Substitutions in a minibinder against glycerol-3-phosphate cytidylyltransferase

The target was a bacterial glycerol-3-phosphate cytidylyltransferase.

Target sequence: MKKYKIGYTDGTYDLFHVGHLNIIETAKQYCDYLIVAVHGDDVVKECKPAPIIGEEDRRRIVEAIKGVDQAEITRFRDKKKLWELYHFDVIFIGDDYKGTERWNQFEKNLNELGVDVIYIPYSKEVSTTKIRQCILKQKNINS

Starting binder sequence: MSDQEVYVEAFKESVEELRRYREEHGLPPLTEEAAEEYVEHGVEVIAELFERLGGKSFLDLLR

In silico complex, binder last:
Amino acid sequence: MKKYKIGYTDGTYDLFHVGHLNIIETAKQYCDYLIVAVHGDDVVKECKPAPIIGEEDRRRIVEAIKGVDQAEITRFRDKKKLWELYHFDVIFIGDDYKGTERWNQFEKNLNELGVDVIYIPYSKEVSTTKIRQCILKQKNINS
Amino acid sequence: MSDQEVYVEAFKESVEELRRYREEHGLPPLTEEAAEEYVEHGVEVIAELFERLGGKSFLDLLR
Repeated sequence: MKKYKIGYTDGTYDLFHVGHLNIIETAKQYCDYLIVAVHGDDVVKECKPAPIIGEEDRRRIVEAIKGVDQAEITRFRDKKKLWELYHFDVIFIGDDYKGTERWNQFEKNLNELGVDVIYIPYSKEVSTTKIRQCILKQKNINS
Repeated sequence: MSDQEVYVEAFKESVEELRRYREEHGLPPLTEEAAEEYVEHGVEVIAELFERLGGKSFLDLLR
């Protein structure tokens, strides 16, 4: 039996990279059941350019990752609403947000609901940008 | 090399970077066996990604 019954993490999960796998593999060490939610296309477009891969395909790719027990599409970013829907005991977040005022208040609000927040260490060098650069470099040797 | 093969090679390099990251930050080490499983697992996920692309050029999607 692991420390938590239900774990939750979300993200765009657009272009798969080792950081995504690292978060999921690490999160699964803490919980019996892991819900991974991809941001719906409309949610992403509010803050970012449209994802390369559509929301249902992103959900299916995430669903195929070993360790994911339930793959969902989220329609909103409000973690309290997501908790009301999924009743998770713990949420996993990349550690580049740790210590900011916004996330301190977010963590406090979730702690009041009995939800722990765990920040997952994660290498910035394993991002989608590196994959894109490698592919572009391969196609343009004289750059 | 195909786009998929380039992606797989970039992914393999990133697994080695993850191994170094764990050592540098005192995290549980990624053993050689675990790294091989990460690669095998990642290759399967990348194959699913390219199947979903449906023959679209990966470079066109990045632009």

All structures and outcomes here were predicted computationally, and none was tested by experiment.

The first candidate carried F11L in the binder's first helix, where Phe11 lay against target Phe16, His17 and Val18. Compared with the starting design, the initial reference, it showed a large loss in predicted affinity. The binder could no longer be placed reliably, suggesting that this patch needed a broad aromatic ring that leucine could not replace.

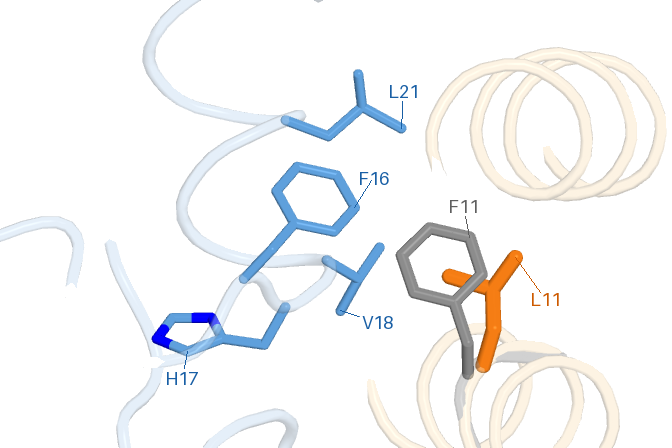
F11L beside target Phe16, His17, Val18 and Leu21, with the old side chain gray, the new one orange and target residues blue. Only one of the repeated predictions is pictured each time, with dashes for its possible hydrogen bonds; the text goes by what most predictions agree on, which may be fewer bonds.

Y7V, in the same helix, replaced a tyrosine that hydrogen-bonded to the backbone of target Phe16 and touched Ile131. Predicted affinity fell steeply, and no dependable pose remained. Valine is short and has no hydroxyl, so it probably could not reach or bond to that backbone.

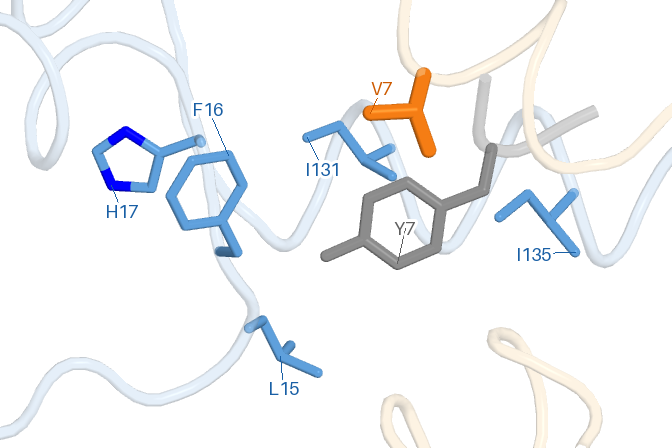
Y7V with target Phe16, Ile131 and nearby residues.

In the third helix, F58L changed a residue resting on target Leu15 and Ile135. Modelled binding improved greatly, and this candidate became the reference. Leu58 retained only the Ile135 contact, so added contacts did not explain the gain; the smaller side chain may have let the helix settle more comfortably.

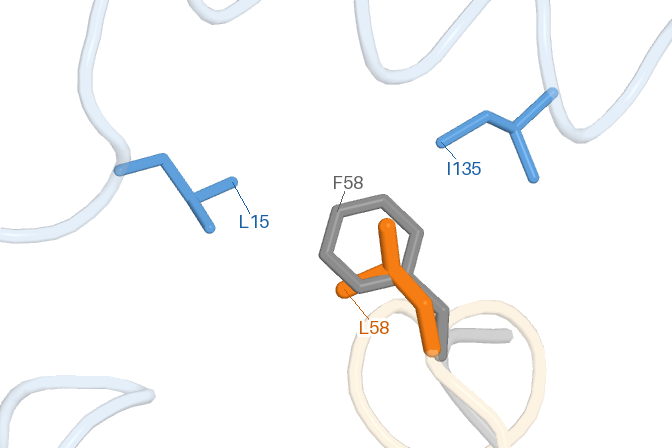
F58L with target Leu15 and Ile135.

The next candidate paired Y7W, at the tyrosine bonded to target Phe16, with L62F in the third helix. Binder Leu62 touched target Arg132 and Ile135, and its backbone hydrogen-bonded to Arg132. The pair sharply lowered predicted affinity and left the binding arrangement uncertain. Either larger ring could have crowded the interface.

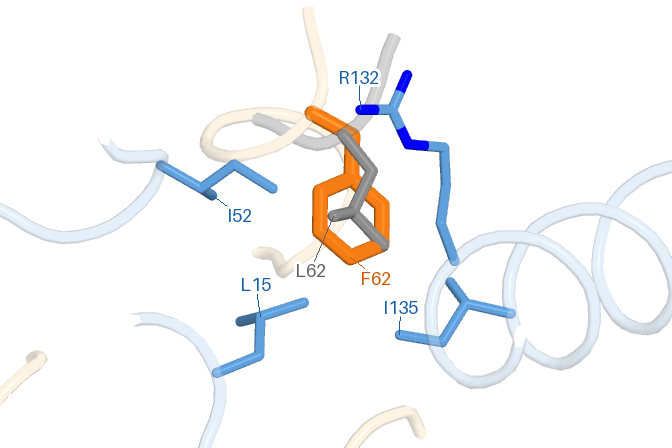
L62F with target Leu15, Ile52, Arg132 and Ile135.

S14F and R22N altered the first helix, where Ser14 lay against target Val18 and Arg22 hydrogen-bonded to target Asn22. The computed loss in affinity was large, and no reliable complex emerged. Phenylalanine may have overfilled the serine's space, or asparagine may have fallen short of the arginine's partner.

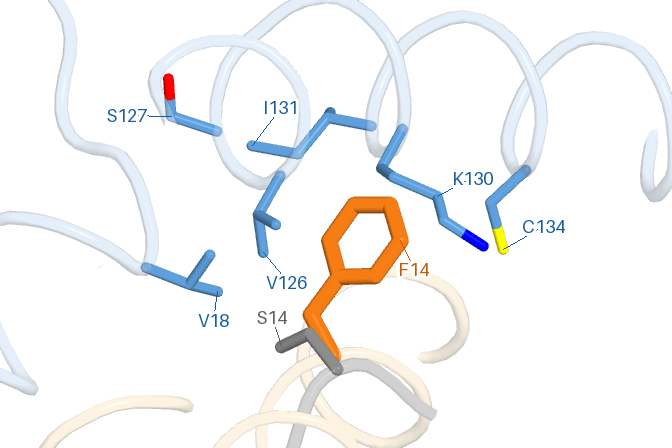
S14F with target Val18, Val126, Lys130 and their neighbours.

E37Q removed a charge from a second-helix position with no lasting contact with the target. Predicted affinity stayed about level, and the reference was retained. The glutamine made no lasting contact either, which probably explained why the change mattered so little.

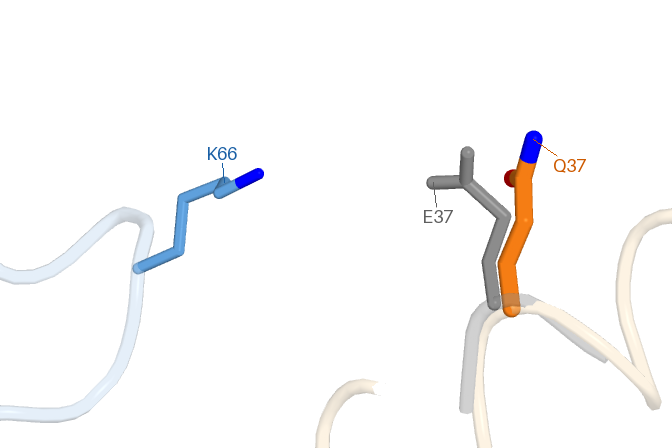
E37Q with target Lys66.

V6T and L49I came together. In the first helix, Val6 touched target Cys134, Ile135 and Gln138; in the second, Leu49 touched target Ile53 and Ile61. Modelled binding suffered badly. Thr6 gained a hydrogen bond to Gln138 but left Cys134, while Ile49 exchanged Ile53 for target Phe16. Elsewhere, the first helix gained contacts and the third lost some, including the bond to target Arg132. The new interactions apparently did not repay these losses, though neither substitution could be blamed alone.

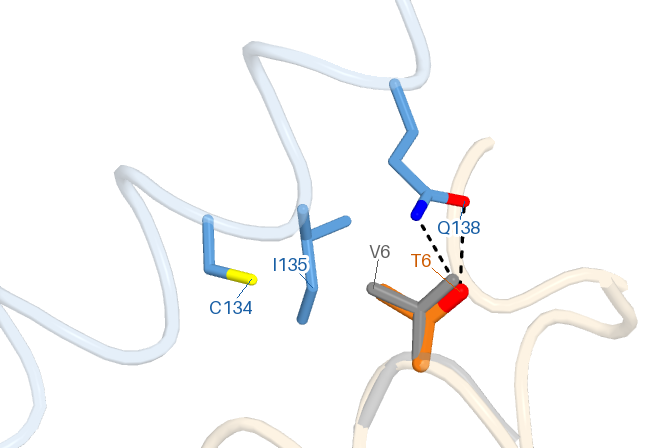
V6T with target Cys134, Ile135 and Gln138.

Another candidate combined V6Q and S14F, changing the valine beside target Ile135 and the serine beside target Val18. Relative to the reference, predicted affinity dropped greatly, and the binder had no trustworthy placement. Both candidates containing Phe14 behaved this way, hinting at limited room there, although each carried a second substitution.

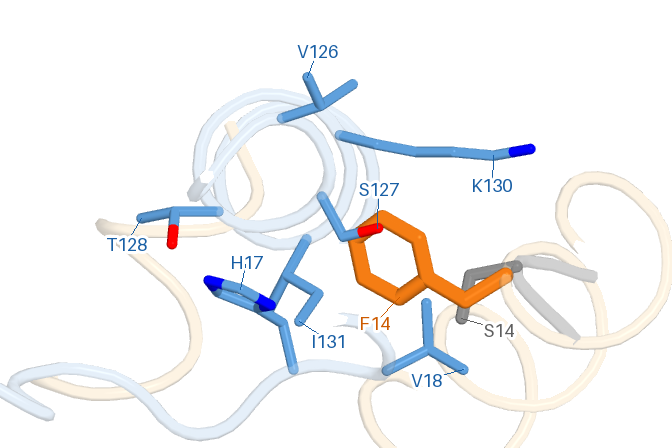
S14F laid onto the earlier design's pose, with target His17, Val18, Val126 and Ile131 among the residues drawn.

A10G and L61Y replaced a first-helix alanine touching target Cys134 and a third-helix leucine touching target Ile52. The result was a loss in predicted affinity. Gly10 only grazed target Lys130, Ile131 and Cys134, whereas Tyr61 kept its partner. Glycine removes a methyl group and tends to destabilize helices, making it a plausible but unproven cause.

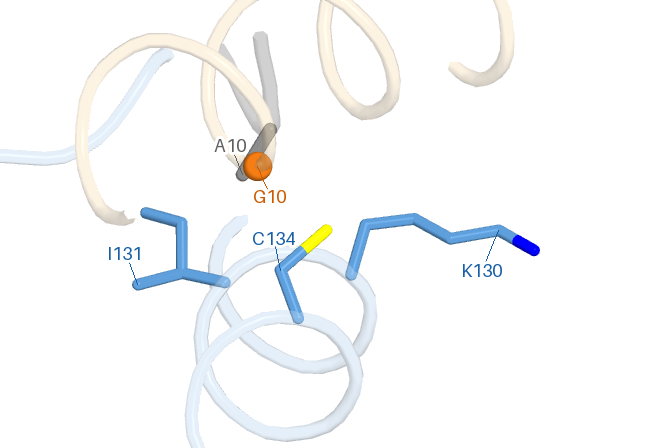
A10G with target Lys130, Ile131 and Cys134.

V45Y and E48D lay in the second helix, where Val45 met target Phe16 and Ile65, and Glu48 met target Ile61 and Ala64. Computed affinity fell far, with no convincing pose. Tyrosine may have been too bulky for the valine's site, and aspartate would have offered less carbon chain to a nonpolar surface.

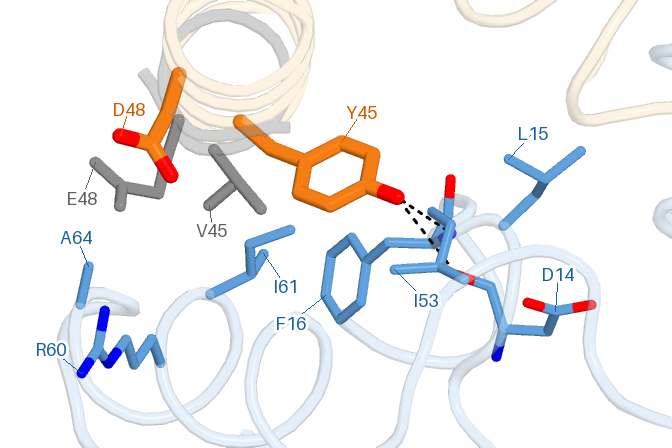
V45Y and E48D with target Phe16, Ile61, Ala64 and surrounding residues.

R22S and L58V shortened the arginine bonded to target Asn22 and the leucine resting on target Ile135. Predicted binding suffered severely. Neither new residue held a persistent contact, and binder Leu62 also lost Ile135. Insufficient reach at either position, or both, was the likely reason.

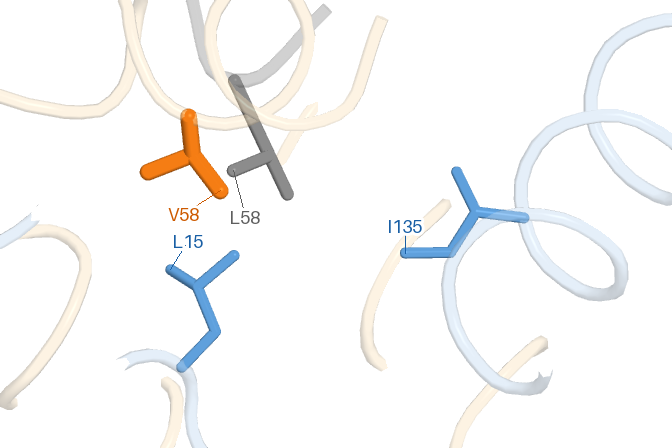
L58V with target Leu15 and Ile135.

Y38V and V45M changed the second-helix tyrosine lying along target Leu21, Asn22 and Glu25, and the valine against target Phe16 and Ile65. They lowered predicted affinity far below the reference, and the complex could not be modelled with confidence. Valine's short reach at position 38 or methionine's length at position 45 might have been responsible.

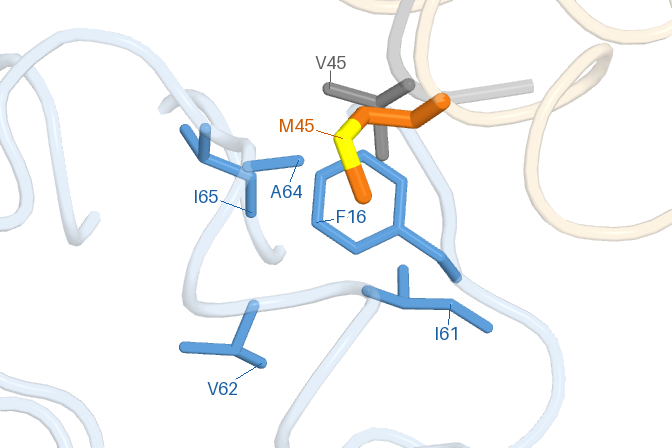
V45M with target Phe16, Ile65 and nearby residues.

V6W and Y21L altered opposite ends of the first helix, where Val6 touched target Cys134, Ile135 and Gln138, and Tyr21 touched target Tyr122. This candidate showed a large loss in computed affinity. Trp6 kept only Gln138, Leu21 met target Ser123 instead of Tyr122, and the salt bridge from binder Glu17 to target Lys130 disappeared. The helix may have shifted in its seat.

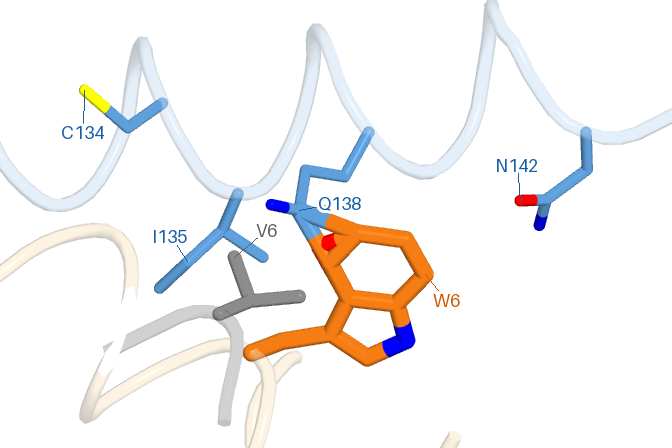
V6W with target Cys134, Ile135, Gln138 and Asn142.

Y38M and L49Q replaced the tyrosine along target Leu21, Asn22 and Glu25 and the leucine against target Ile53 and Ile61. Predicted affinity rose, and both entered the reference. Met38 touched only Leu21. Gln49 kept the leucine's partners, added target Leu15 and hydrogen-bonded to the backbone of target Phe16. Satisfying a backbone group amid nonpolar side chains may have outweighed contacts lost at binder Ala10 and Leu62, but the two substitutions were not tested separately.

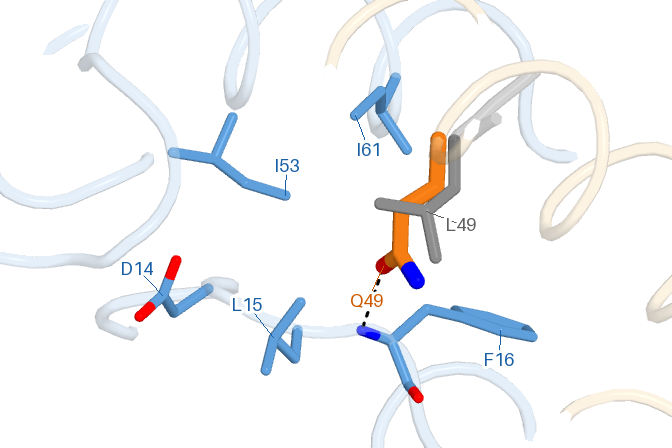
L49Q with target Asp14, Leu15, Phe16, Ile53 and Ile61.

E48V and L59A followed. Binder Glu48 touched target Ile61, while Leu59, in the third helix, touched target Ile135, Leu136 and Lys139 and bonded through its backbone to Arg132. Modelled binding improved, and this candidate became the reference. Val48 met both Ile61 and target Ala64, Ala59 kept only Lys139, and binder Leu62 regained Ile135. Valine plausibly suited the nonpolar patch better than a charged residue, and alanine may have made room for Leu62.

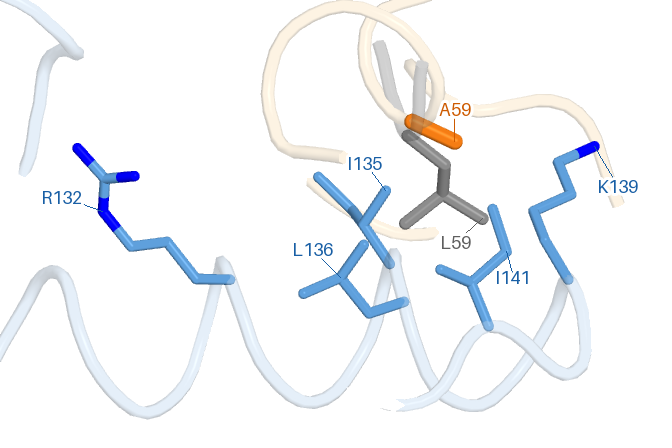
L59A with target Arg132, Ile135, Leu136, Lys139 and Ile141.

V6E and V45I changed the valine beside target Cys134, Ile135 and Gln138 and the valine beside target Phe16 and Ile65. They kept predicted affinity near baseline and were not carried forward. Glu6 only brushed the same partners, while Ile45 added target Ala64. Both changes may have been mild, or a gain may have offset a loss.

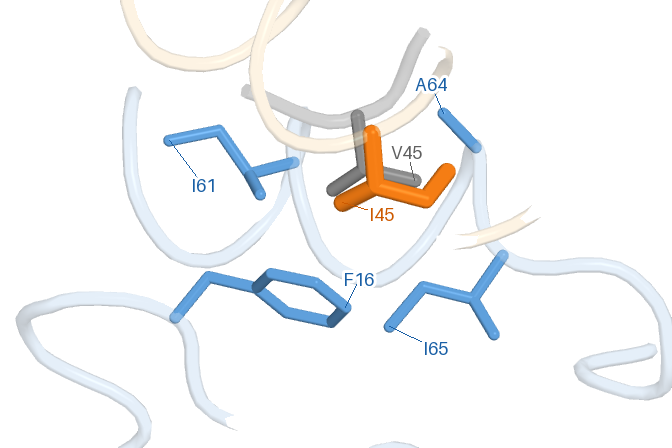
V45I with target Phe16, Ile61, Ala64 and Ile65.

R63V replaced the binder's terminal residue, which had only glancing contact with target Leu136. There was essentially no change in predicted affinity, and the reference stood. Val63 skimmed target Leu136 and Lys139, and binder Val6 lost target Gln138. The terminus seemed too peripheral to matter much.

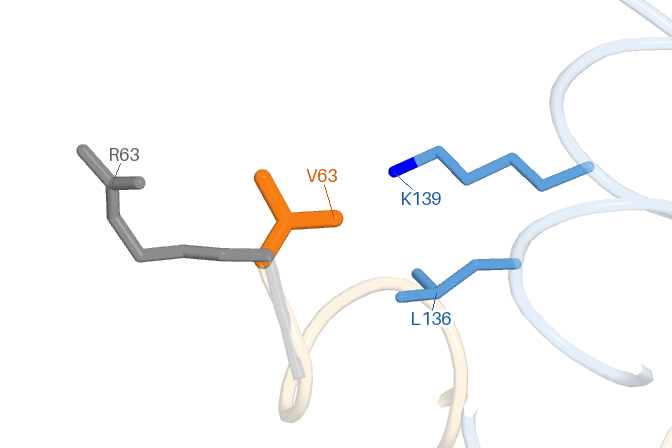
R63V with target Leu136 and Lys139.

Y7I and L18M both lay in the first helix. Tyr7 bonded to the backbone of target Phe16 and touched that residue, Ile131 and Ile135, while Leu18 touched target Asn22 and Tyr122. Predicted affinity declined. Ile7 kept both isoleucine contacts but lost Phe16 entirely, whereas Met18 added target Val18. Other contacts shifted too, but the missing hydrogen bond was a likely cause, consistent with the other replacements of Tyr7.

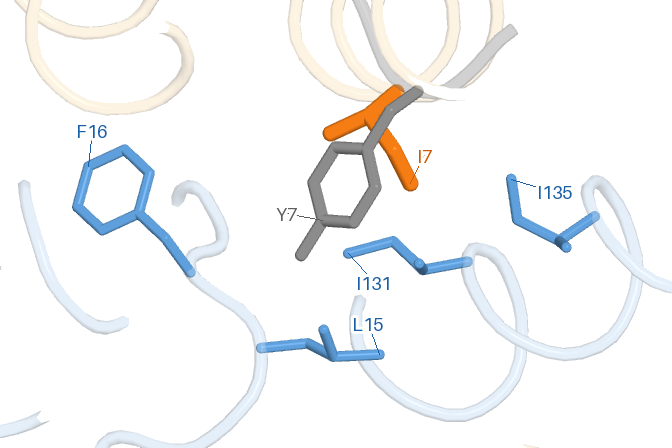
Y7I with target Leu15, Phe16, Ile131 and Ile135.

The best design overall carried Y38M, E48V, L49Q, F58L and L59A. It was predicted to bind far better than the start, and its interface was modelled with confidence.

Final binder sequence: MSDQEVYVEAFKESVEELRRYREEHGLPPLTEEAAEEMVEHGVEVIAVQFERLGGKSLADLLR

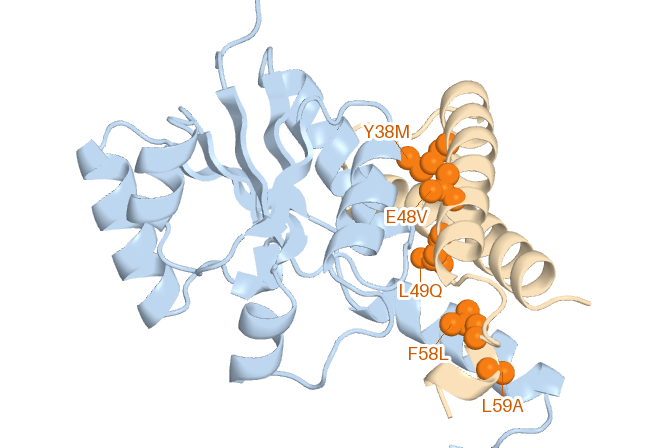
The final complex, with the target pale blue, the binder pale orange and side chains that differ from the start as orange spheres.

The predictions favored a binder that surrounded target Phe16 with nonpolar contacts while hydrogen-bonding to its backbone through Tyr7 and Gln49. On the binder, they favored an aromatic ring at position 11, valine or isoleucine at 45, and leucine over phenylalanine at 58, facing target Ile135. Met38 with Gln49, and Val48 with Ala59, were favored as pairs. The best design also kept the small Ala10 and Ser14, Tyr21 against target Tyr122, Arg22 reaching target Asn22, and salt bridges from Asp3, Glu17 and Arg52 to target Lys139, Lys130 and Asp57, respectively.

The clearest changes to avoid were small aliphatic replacements of binder Tyr7 or Phe11. With less certainty, since they came in pairs, the predictions also disfavored bulkier rings at positions 6, 7, 14, 45 and 62, glycine at 10, and side chains shorter than arginine at 22 or leucine at 58.